Designing a Minibinder Against a Burkholderia Metal-Dependent Hydrolase

The target, a metal-dependent hydrolase from Burkholderia: MRFADWNRDGMVASHFFNALSLFFPAGEKFFIHSVKCFSGQVTDPVTAAAVRTFIAQEASHSNQHRRYLVAMVQQGYDIDRLDIRMFACPLGSVKPVWRLAMTVAMEHFTASLSRSLLRAGTVDGDPDLTKLWHWHACEELEHQSVAMDVYRHAVGTGARAYWLRVAGALRVSLNFLPRLAANLSALLAQDLPRPRSVCYLQALRYLWGKPGVLRILIPDFIGYFRPSFHPDTLRERDRALIAAVRAKLEIPDAG

The starting minibinder: MEELIEAIHDGDVTEEINRVLARARREGFTPEERSALRAEVLAEDFGLPADQVRDYFENPGKYDPENPDLVRLILETQARDFERFSFLDRLV

Predicted complex (target, then binder):
């Protein structure tokens, strides 16, 4: 298996997920620390148990994607010049409530991407990597509401809570999207014959045209900005999707 | 791998991770290095006590699934997923 062509949809699709993987080791750690700072305020036993499961799942995601990184280096990819530490900045300069607001937004965006991946079949190719990405997507859907539940306990549901999570979503989007694009471009550049402009047009088509893996997320992105947004409205349908995927791939339930 | 275990005890985990990763770029992982890299990630990223991480790997039967503490829940989840995705260690 080669990381440049593991996805059935070609090199651009393969490197899109490879570029996405670069953020998870540090990003999952960021999400865990953000939730842990406020988990002591959770008095509801069901939510408290969900927080523990969330932490265990995110820790495992961090480790498996670190192994993914090492495997890419073993195939000759130079990751030293890539932004793999975006979420690892000194935590003393970012107040915990801001980290939680950004985490709530990122958990929604990863759940939206995960839902679209599982429904559209845009993750297909090498059986092992397909299984890994489906496994991660299922777990993101299972715990998609945990950060928001903690946020509501810590910050509330009023106007201040709304503006803080919206500002957090804008802040994290402005930092994440340019870095994702730069990392994708840098990975493509390591495998491209010339001219590179054809491959960048293929990347724009993949992301925004057809299949449009970022374009199809726009409705969920906009939906996050509604004052009435709540991840619980999607959970029941996502449970059926998760069960179907796990049965097909013989992946056991998350503990 | 003894260097990684000693670094966990001494608290200088980052340098040992970088050395293991540099060697892995040239040679691939041994089974002991896979286990120690798992422990290094957990100790560094989540503030887990290194002696508890070592105890888990040395005494896996002590896990109680009905009332696990957070450390054991994390390590049990890691052990399951680490084996499930062992293909990541064989990509050459």
């Amino acid at each position: 298996m080669r990381f440049a062509d593991w996805n059935r949809d070609g090199m651009v699709a393969s490197h899109f997920f490879n570029a996405l993987s670069l953020f998870f080791p540090a990003g999952e750690k960021f999400f865990i620390h953000s939730v842990k700072c406020f988990s002591g305020q959770v008095t509801d036993p069901v939510t408290a148990a969900a927080v523990r499961t969330f932490i265990a799942q995110e820790a495992s995601h961090s480790n498996q994607h670190r192994r993914y990184l090492v495997a890419m280096v073993q195939q000759g990819y130079d990751i030293d010049r890539l932004d793999i530490r975006m979420f690892a900045c000194p935590l003393g300069s970012v107040k915990p409530v801001w980290r939680l607001a950004m985490t709530v937004a990122m958990e929604h965006f990863t759940a939206s991407l995960s839902r679209s991946l599982l429904r559209a079949g845009t993750v297909d190719g090498d059986p092992d990597l397909t299984k890994l990405w489906h496994w991660h997507a299922c777990e993101e859907l299972e715990h998609q509401s945990v950060a928001m539940d903690v946020y509501r306990h810590a910050v509330g549901t009023g106007a201040r809570a709304y503006w803080l999570r919206v500002a957090g979503a804008l802040r994290v989007s402005l930092n994440f999207l340019p870095r994702l694009a730069a990392n994708l471009s840098a990975l493509l550049a390591q495998d491209l014959p010339r001219p590179r402009s054809v491959c960048y047009l293929q990347a724009l088509r993949y992301l925004w045209g057809k299949p449009g893996v970022l374009r199809i997320l726009i409705p969920d992105f906009i939906g996050y900005f509604r004052p009435s947004f709540h991840p619980d409205t999607l959970r029941e349908r996502d449970r059926a999707l998760i069960a179907a995927v796990r049965a097909k791939l013989e992946i056991p339930d998350a503990g | 791998m003894e260097e990684l275990i000693e670094a966990i005890h001494d608290g200088d985990v980052t340098e040992e991770i970088n050395r293991v990763l540099a060697r892995a770029r040239r040679e691939g992982f041994t089974p002991e290095e896979r286990s120690a890299l798992r422990a290094e990630v957990l100790a560094e990223d989540f503030g887990l006590p290194a002696d508890q991480v070592r105890d888990y790997f040395e005494n896996p039967g002590k896990y109680d699934p009905e009332n696990p503490d957070l450390v054991r829940l994390i390590l049990e989840t890691q052990a399951r997923d680490f084996e499930r995705f062992s293909f990541l260690d064989r990509l050459v």

All structures and binding effects described here were predicted by computation, and none was measured.

Trial 1. D10S/L73E changed binder Asp10, which had no stable target contact in helix 1, and Leu73, which rested on target Arg52 and Ala56 from helix 5. The variant behaved in prediction as a greatly improved binder and became the working design. Ser10 met target Lys29, and Glu73 lay against Arg52 while hydrogen-bonding to Thr53. The binder shifted, its Glu6 and His9 engaging target Lys36 and its Asp12 pairing with Lys29. These polar links probably helped, though neither change could be credited alone.

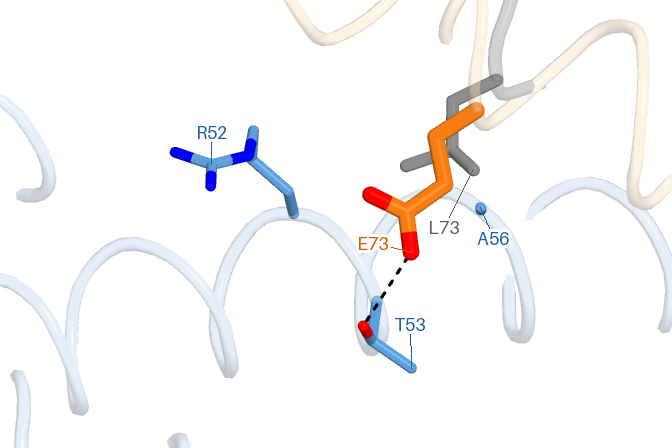
L73E beside target Arg52, Thr53 and Ala56, with the old side chain gray, the new one orange and target residues blue. In every panel, a dashed line is a polar contact in that particular model; the text counts only contacts that most of the models share.

Trial 2. E73K/F85M replaced binder Glu73, on target Arg52 and Thr53, and Phe85, nestled among target Gln64, Lys131, Leu132 and Trp135. Following these changes, the binder was predicted to bind far less tightly. It could not be placed reliably, so repulsion from Arg52 and lost aromatic packing remained only possible causes.

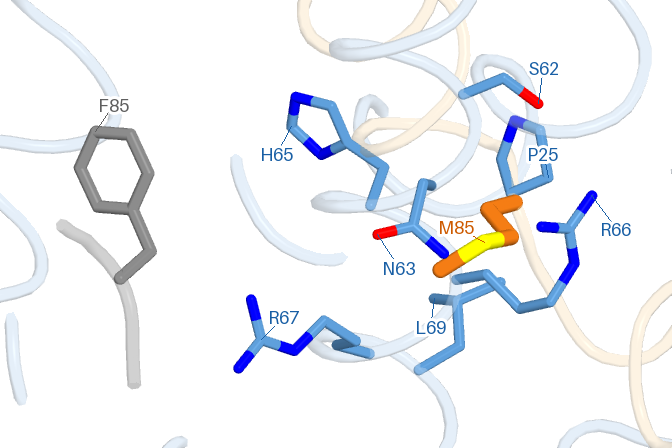
F85M, with the variant laid onto the earlier pose, near target Pro25, Ser62, Asn63, His65, Arg66, Arg67 and Leu69.

Trial 3. L91Y altered a binder loop residue touching target Met1, Phe3 and Ala71. It was best thought of as neutral for predicted binding and was not kept. Tyr91 retained Met1 and Ala71 but lost Phe3, while binder Arg90 gained a salt bridge to target Asp128. The larger ring apparently offered no net advantage.

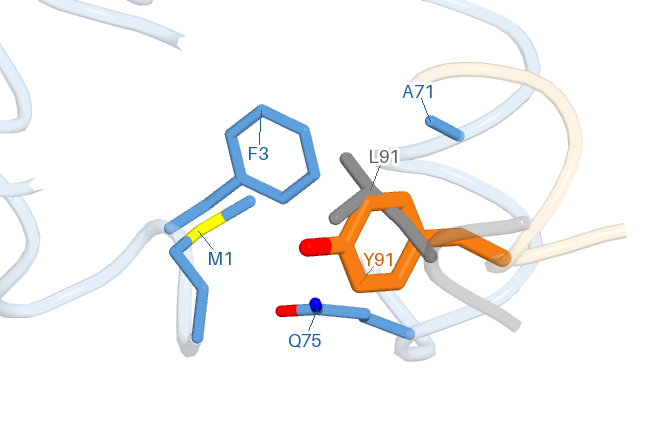
L91Y with target Met1, Phe3, Ala71 and Gln75.

Trial 4. E6D shortened the binder side chain that formed a salt bridge with target Lys36. The predicted outcome, compared with the working design, was a wash, and Glu6 stayed. Asp6 made the same bridge, suggesting that charge mattered more than length here.

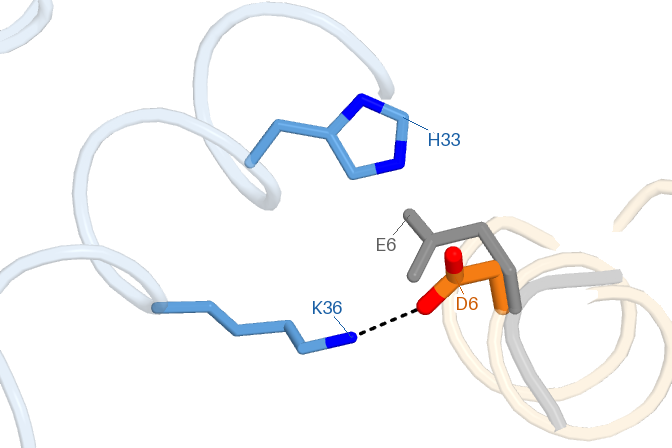
E6D with target His33 and Lys36.

Trial 5. F87Y added a hydroxyl to binder Phe87, which lay against target Asp128, Leu129 and Leu132. The modelled variant behaved as a binder equivalent to the working design and was set aside. Tyr87 hydrogen-bonded to the Asp128 backbone but left both leucines, plausibly an even trade of nonpolar for polar contact.

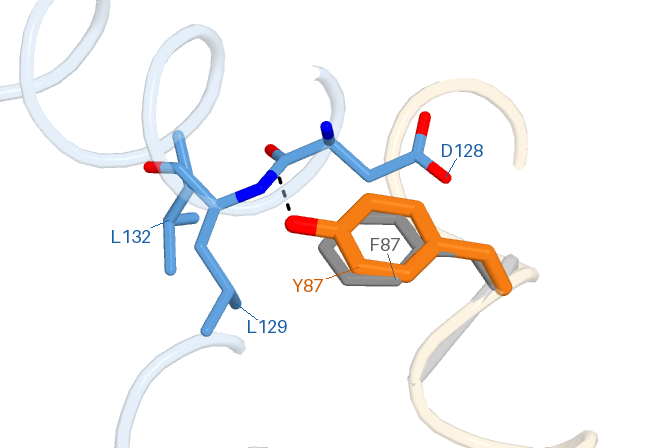
F87Y with target Asp128, Leu129 and Leu132.

Trial 6. T77Q/S86M changed binder Thr77, seated on target Ala56, and Ser86, which grazed target Arg67. Afterward, the binder was expected to bind much less tightly. Gln77 left Ala56 to hydrogen-bond with target Glu139, Met86 remained peripheral, and binder His9 and Ser10 lost their links to the target lysines. Glutamine may have been too long for this spot, but its effect was not isolated.

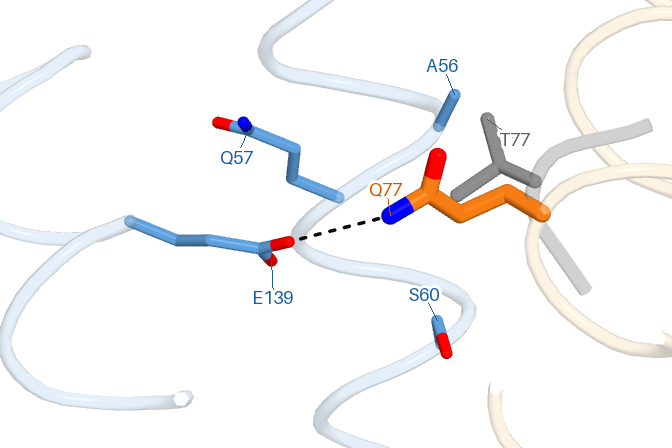
T77Q with target Ala56, Gln57, Ser60 and Glu139.

Trial 7. T14I/L70P replaced binder Thr14, against target Asn63, and Leu70, against target Arg52 and Ile55. The pair amounted to a large downgrade in predicted binding. Ile14 still met Asn63, but Pro70 lost Ile55, and the binder shifted, breaking its helix 1 contacts with target Lys29 and Lys36. Proline, lacking a backbone amide hydrogen, may have disturbed helix 5, although extra bulk at position 14 could also have contributed.

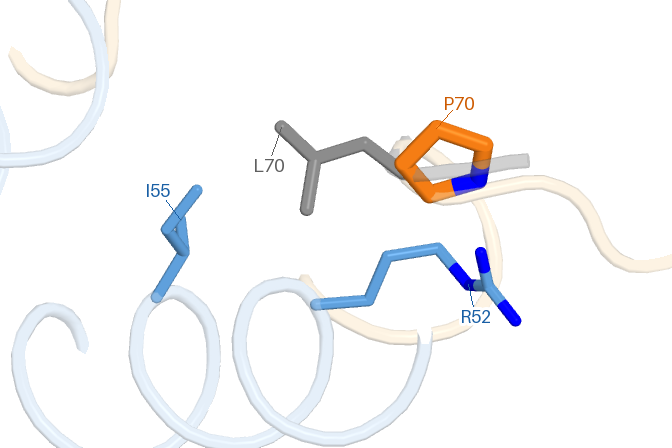
L70P with target Arg52 and Ile55.

Trial 8. Y63G removed the side chain of binder Tyr63, a loop residue without lasting target contact. The computed outcome relative to the working design was a large loss. Gly63 made no steady contact either, yet the binder moved and lost the same helix 1 links. Contacts at position 63 could not explain this; perhaps flexible glycine loosened a loop that held the helices in place.

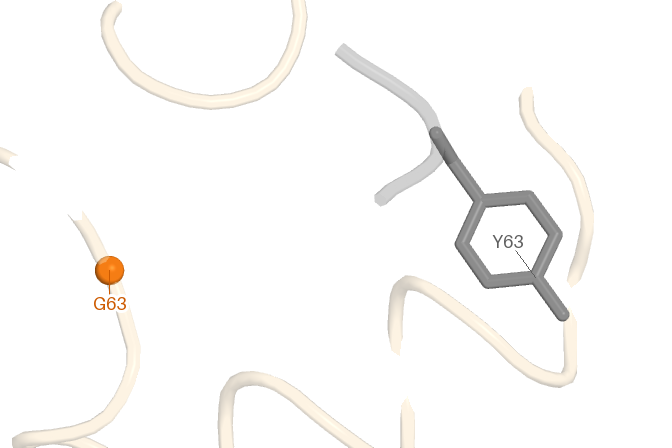
Y63G, with the old binder laid onto the new pose and no target residue near enough to draw.

Trial 9. F85Y/V92H changed binder Phe85, among target Gln64, Lys131, Leu132 and Trp135, and Val92, on target Gln74. In prediction, the variant behaved much like the working design and was not adopted. Tyr85 kept those neighbors, while His92 only brushed Gln74 and Gln75. The site around the ring seemed to tolerate a hydroxyl.

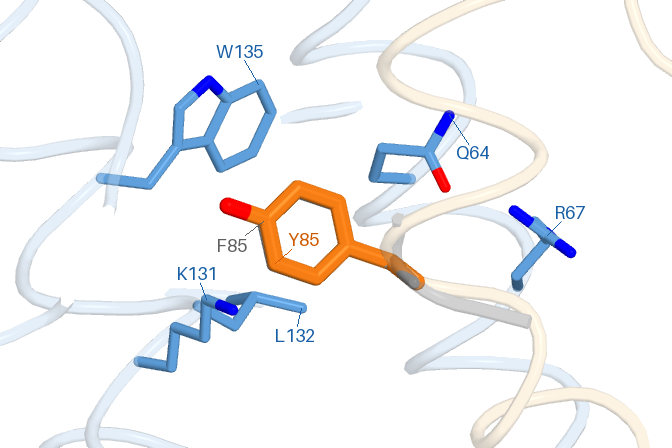
F85Y with target Gln64, Arg67, Lys131, Leu132 and Trp135.

Trial 10. E73D/I74L altered binder Glu73, on target Arg52 and Thr53, and Ile74, on target Ala56. Following these changes, the binder was predicted to bind less tightly. Leu74 added contact with Ile55, but Asp73 scarcely reached Arg52 and lost the Thr53 hydrogen bond. The shorter acid may have lacked reach, though a cost from Leu74 could not be excluded.

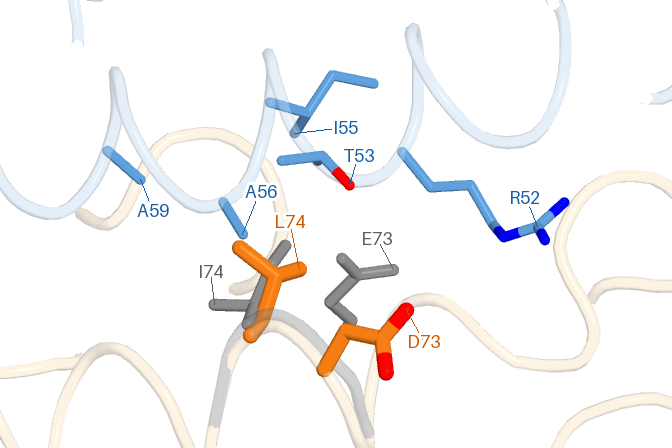
E73D/I74L with target Arg52, Thr53, Ile55, Ala56 and Ala59.

Trial 11. L70D/L91Y replaced binder Leu70, on target Arg52 and Ile55, and Leu91, on target Met1, Phe3 and Ala71. This was best read as a severe downgrade to modelled binding. Asp70 lost Ile55, Tyr91 lost Phe3, and helix 1 let go of the target lysines. Since L91Y alone had been neutral, L70D was the likely cause, putting a charge where nonpolar Ile55 favored a hydrophobic partner.

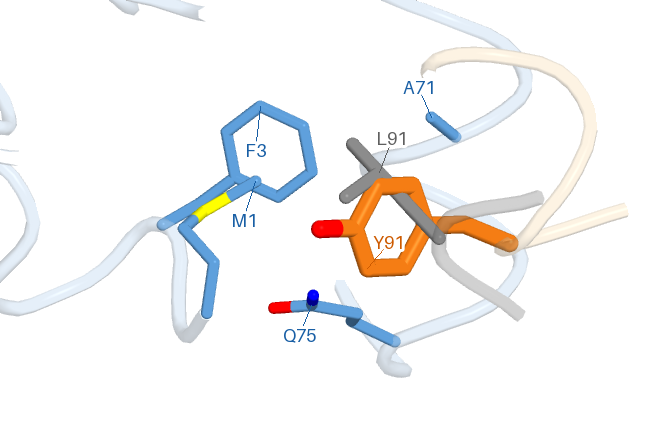
L91Y beside target Met1, Phe3, Ala71 and Gln75.

Trial 12. D12N neutralized binder Asp12, which formed salt bridges with target Lys29 and Arg66. Against the working design, the predicted outcome was a loss. Asn12 hydrogen-bonded to Lys29 but no longer engaged Arg66. Because the two side chains were similar in size, the missing charge probably explained the result.

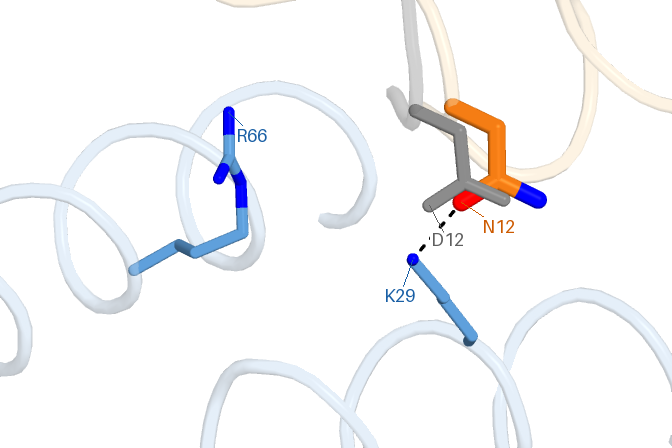
D12N with target Lys29 and Arg66.

Trial 13. S10Q/E73H changed binder Ser10, on target Lys29, and Glu73, on target Arg52 and Thr53. The computed variant behaved as an equivalent binder and was not carried forward. Gln10 touched both Lys29 and Ile32, His73 settled on Ala56, and binder Glu15 gained a salt bridge to target Arg66. These contacts may have offset the loss of those made by Glu73.

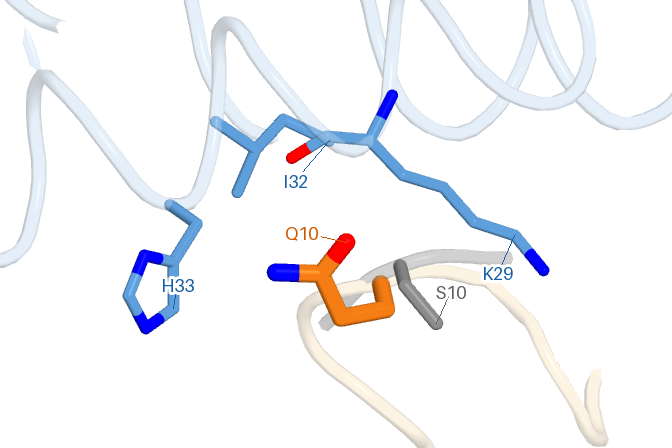
S10Q with target Lys29, Ile32 and His33.

Trial 14. E73I replaced only binder Glu73, the partner of target Arg52 and Thr53. Following this change, the binder was expected to bind far less tightly. Ile73 merely skimmed Ala56, and the binder shifted, losing its helix 1 links to the target lysines. A branched, nonpolar side chain apparently could neither keep the glutamate's interactions nor supply useful substitutes.

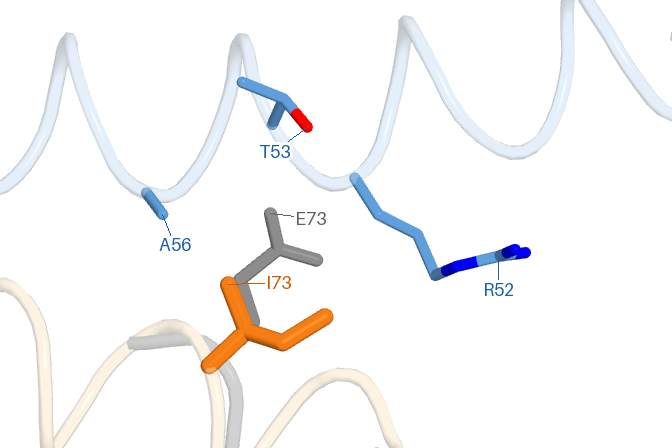
E73I with target Arg52, Thr53 and Ala56.

Trial 15. T14A trimmed binder Thr14, which touched target Asn63 from helix 2. It counted as an upgrade to predicted binding and was carried into the working design. Ala14 still touched Asn63, and binder Glu73 added packing against target Thr53. These small differences did not clearly explain the gain; alanine's compact size and preference for helices may have helped.

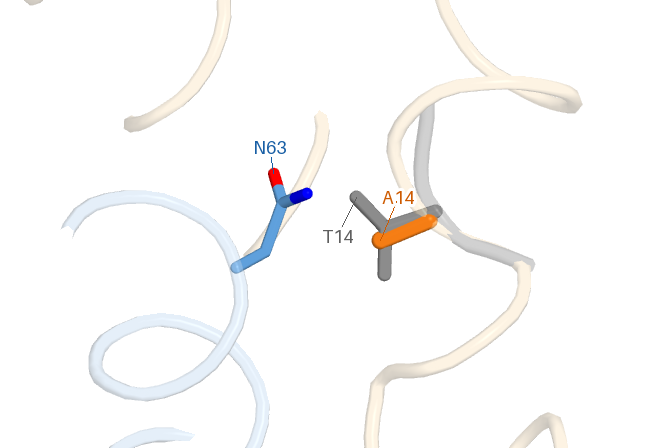
T14A with target Asn63.

The best design overall, D10S/T14A/L73E, was predicted to bind far better than the starting one: MEELIEAIHSGDVAEEINRVLARARREGFTPEERSALRAEVLAEDFGLPADQVRDYFENPGKYDPENPDLVREILETQARDFERFSFLDRLV

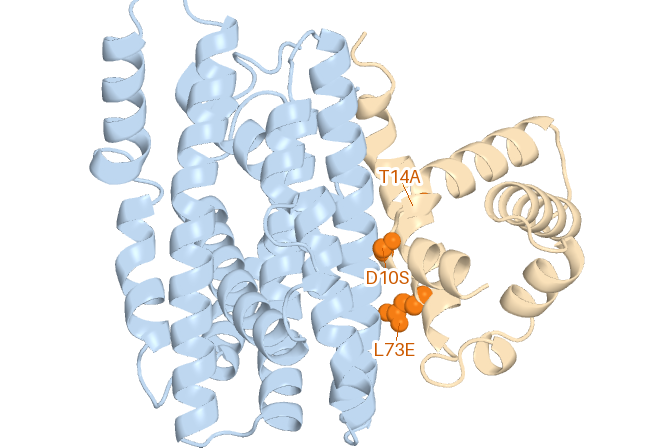
The final complex, with the target pale blue, the binder pale orange and side chains differing from the start as orange spheres.

The predictions favored a binder that laid helix 5 along the target while helices 1 and 2 engaged its basic residues. That meant an acid of either length at binder position 6 for target Lys36, a negative charge at 12 for Lys29 and Arg66, and a small residue at 14 against Asn63. In helix 5, they favored hydrophobic Leu70 for target Ile55 and a long polar side chain, Glu73, for Arg52 and Thr53, although His73 was tolerated alongside Gln10. Either phenylalanine or tyrosine served at binder positions 85 and 87. Binder Asp81, hydrogen-bonded to target Ser60 and Trp135, and binder Phe82, Leu88 and Asp89, gathered around target Arg67, also carried the interface but were never varied.

The predictions disfavored removing the charge of binder Asp12, or placing aspartate at 70, isoleucine at 73 or glycine at 63, even though that last position lay off the interface. Pro70, Lys73, Asp73 and Gln77 also looked risky, but each was tried only together with another change.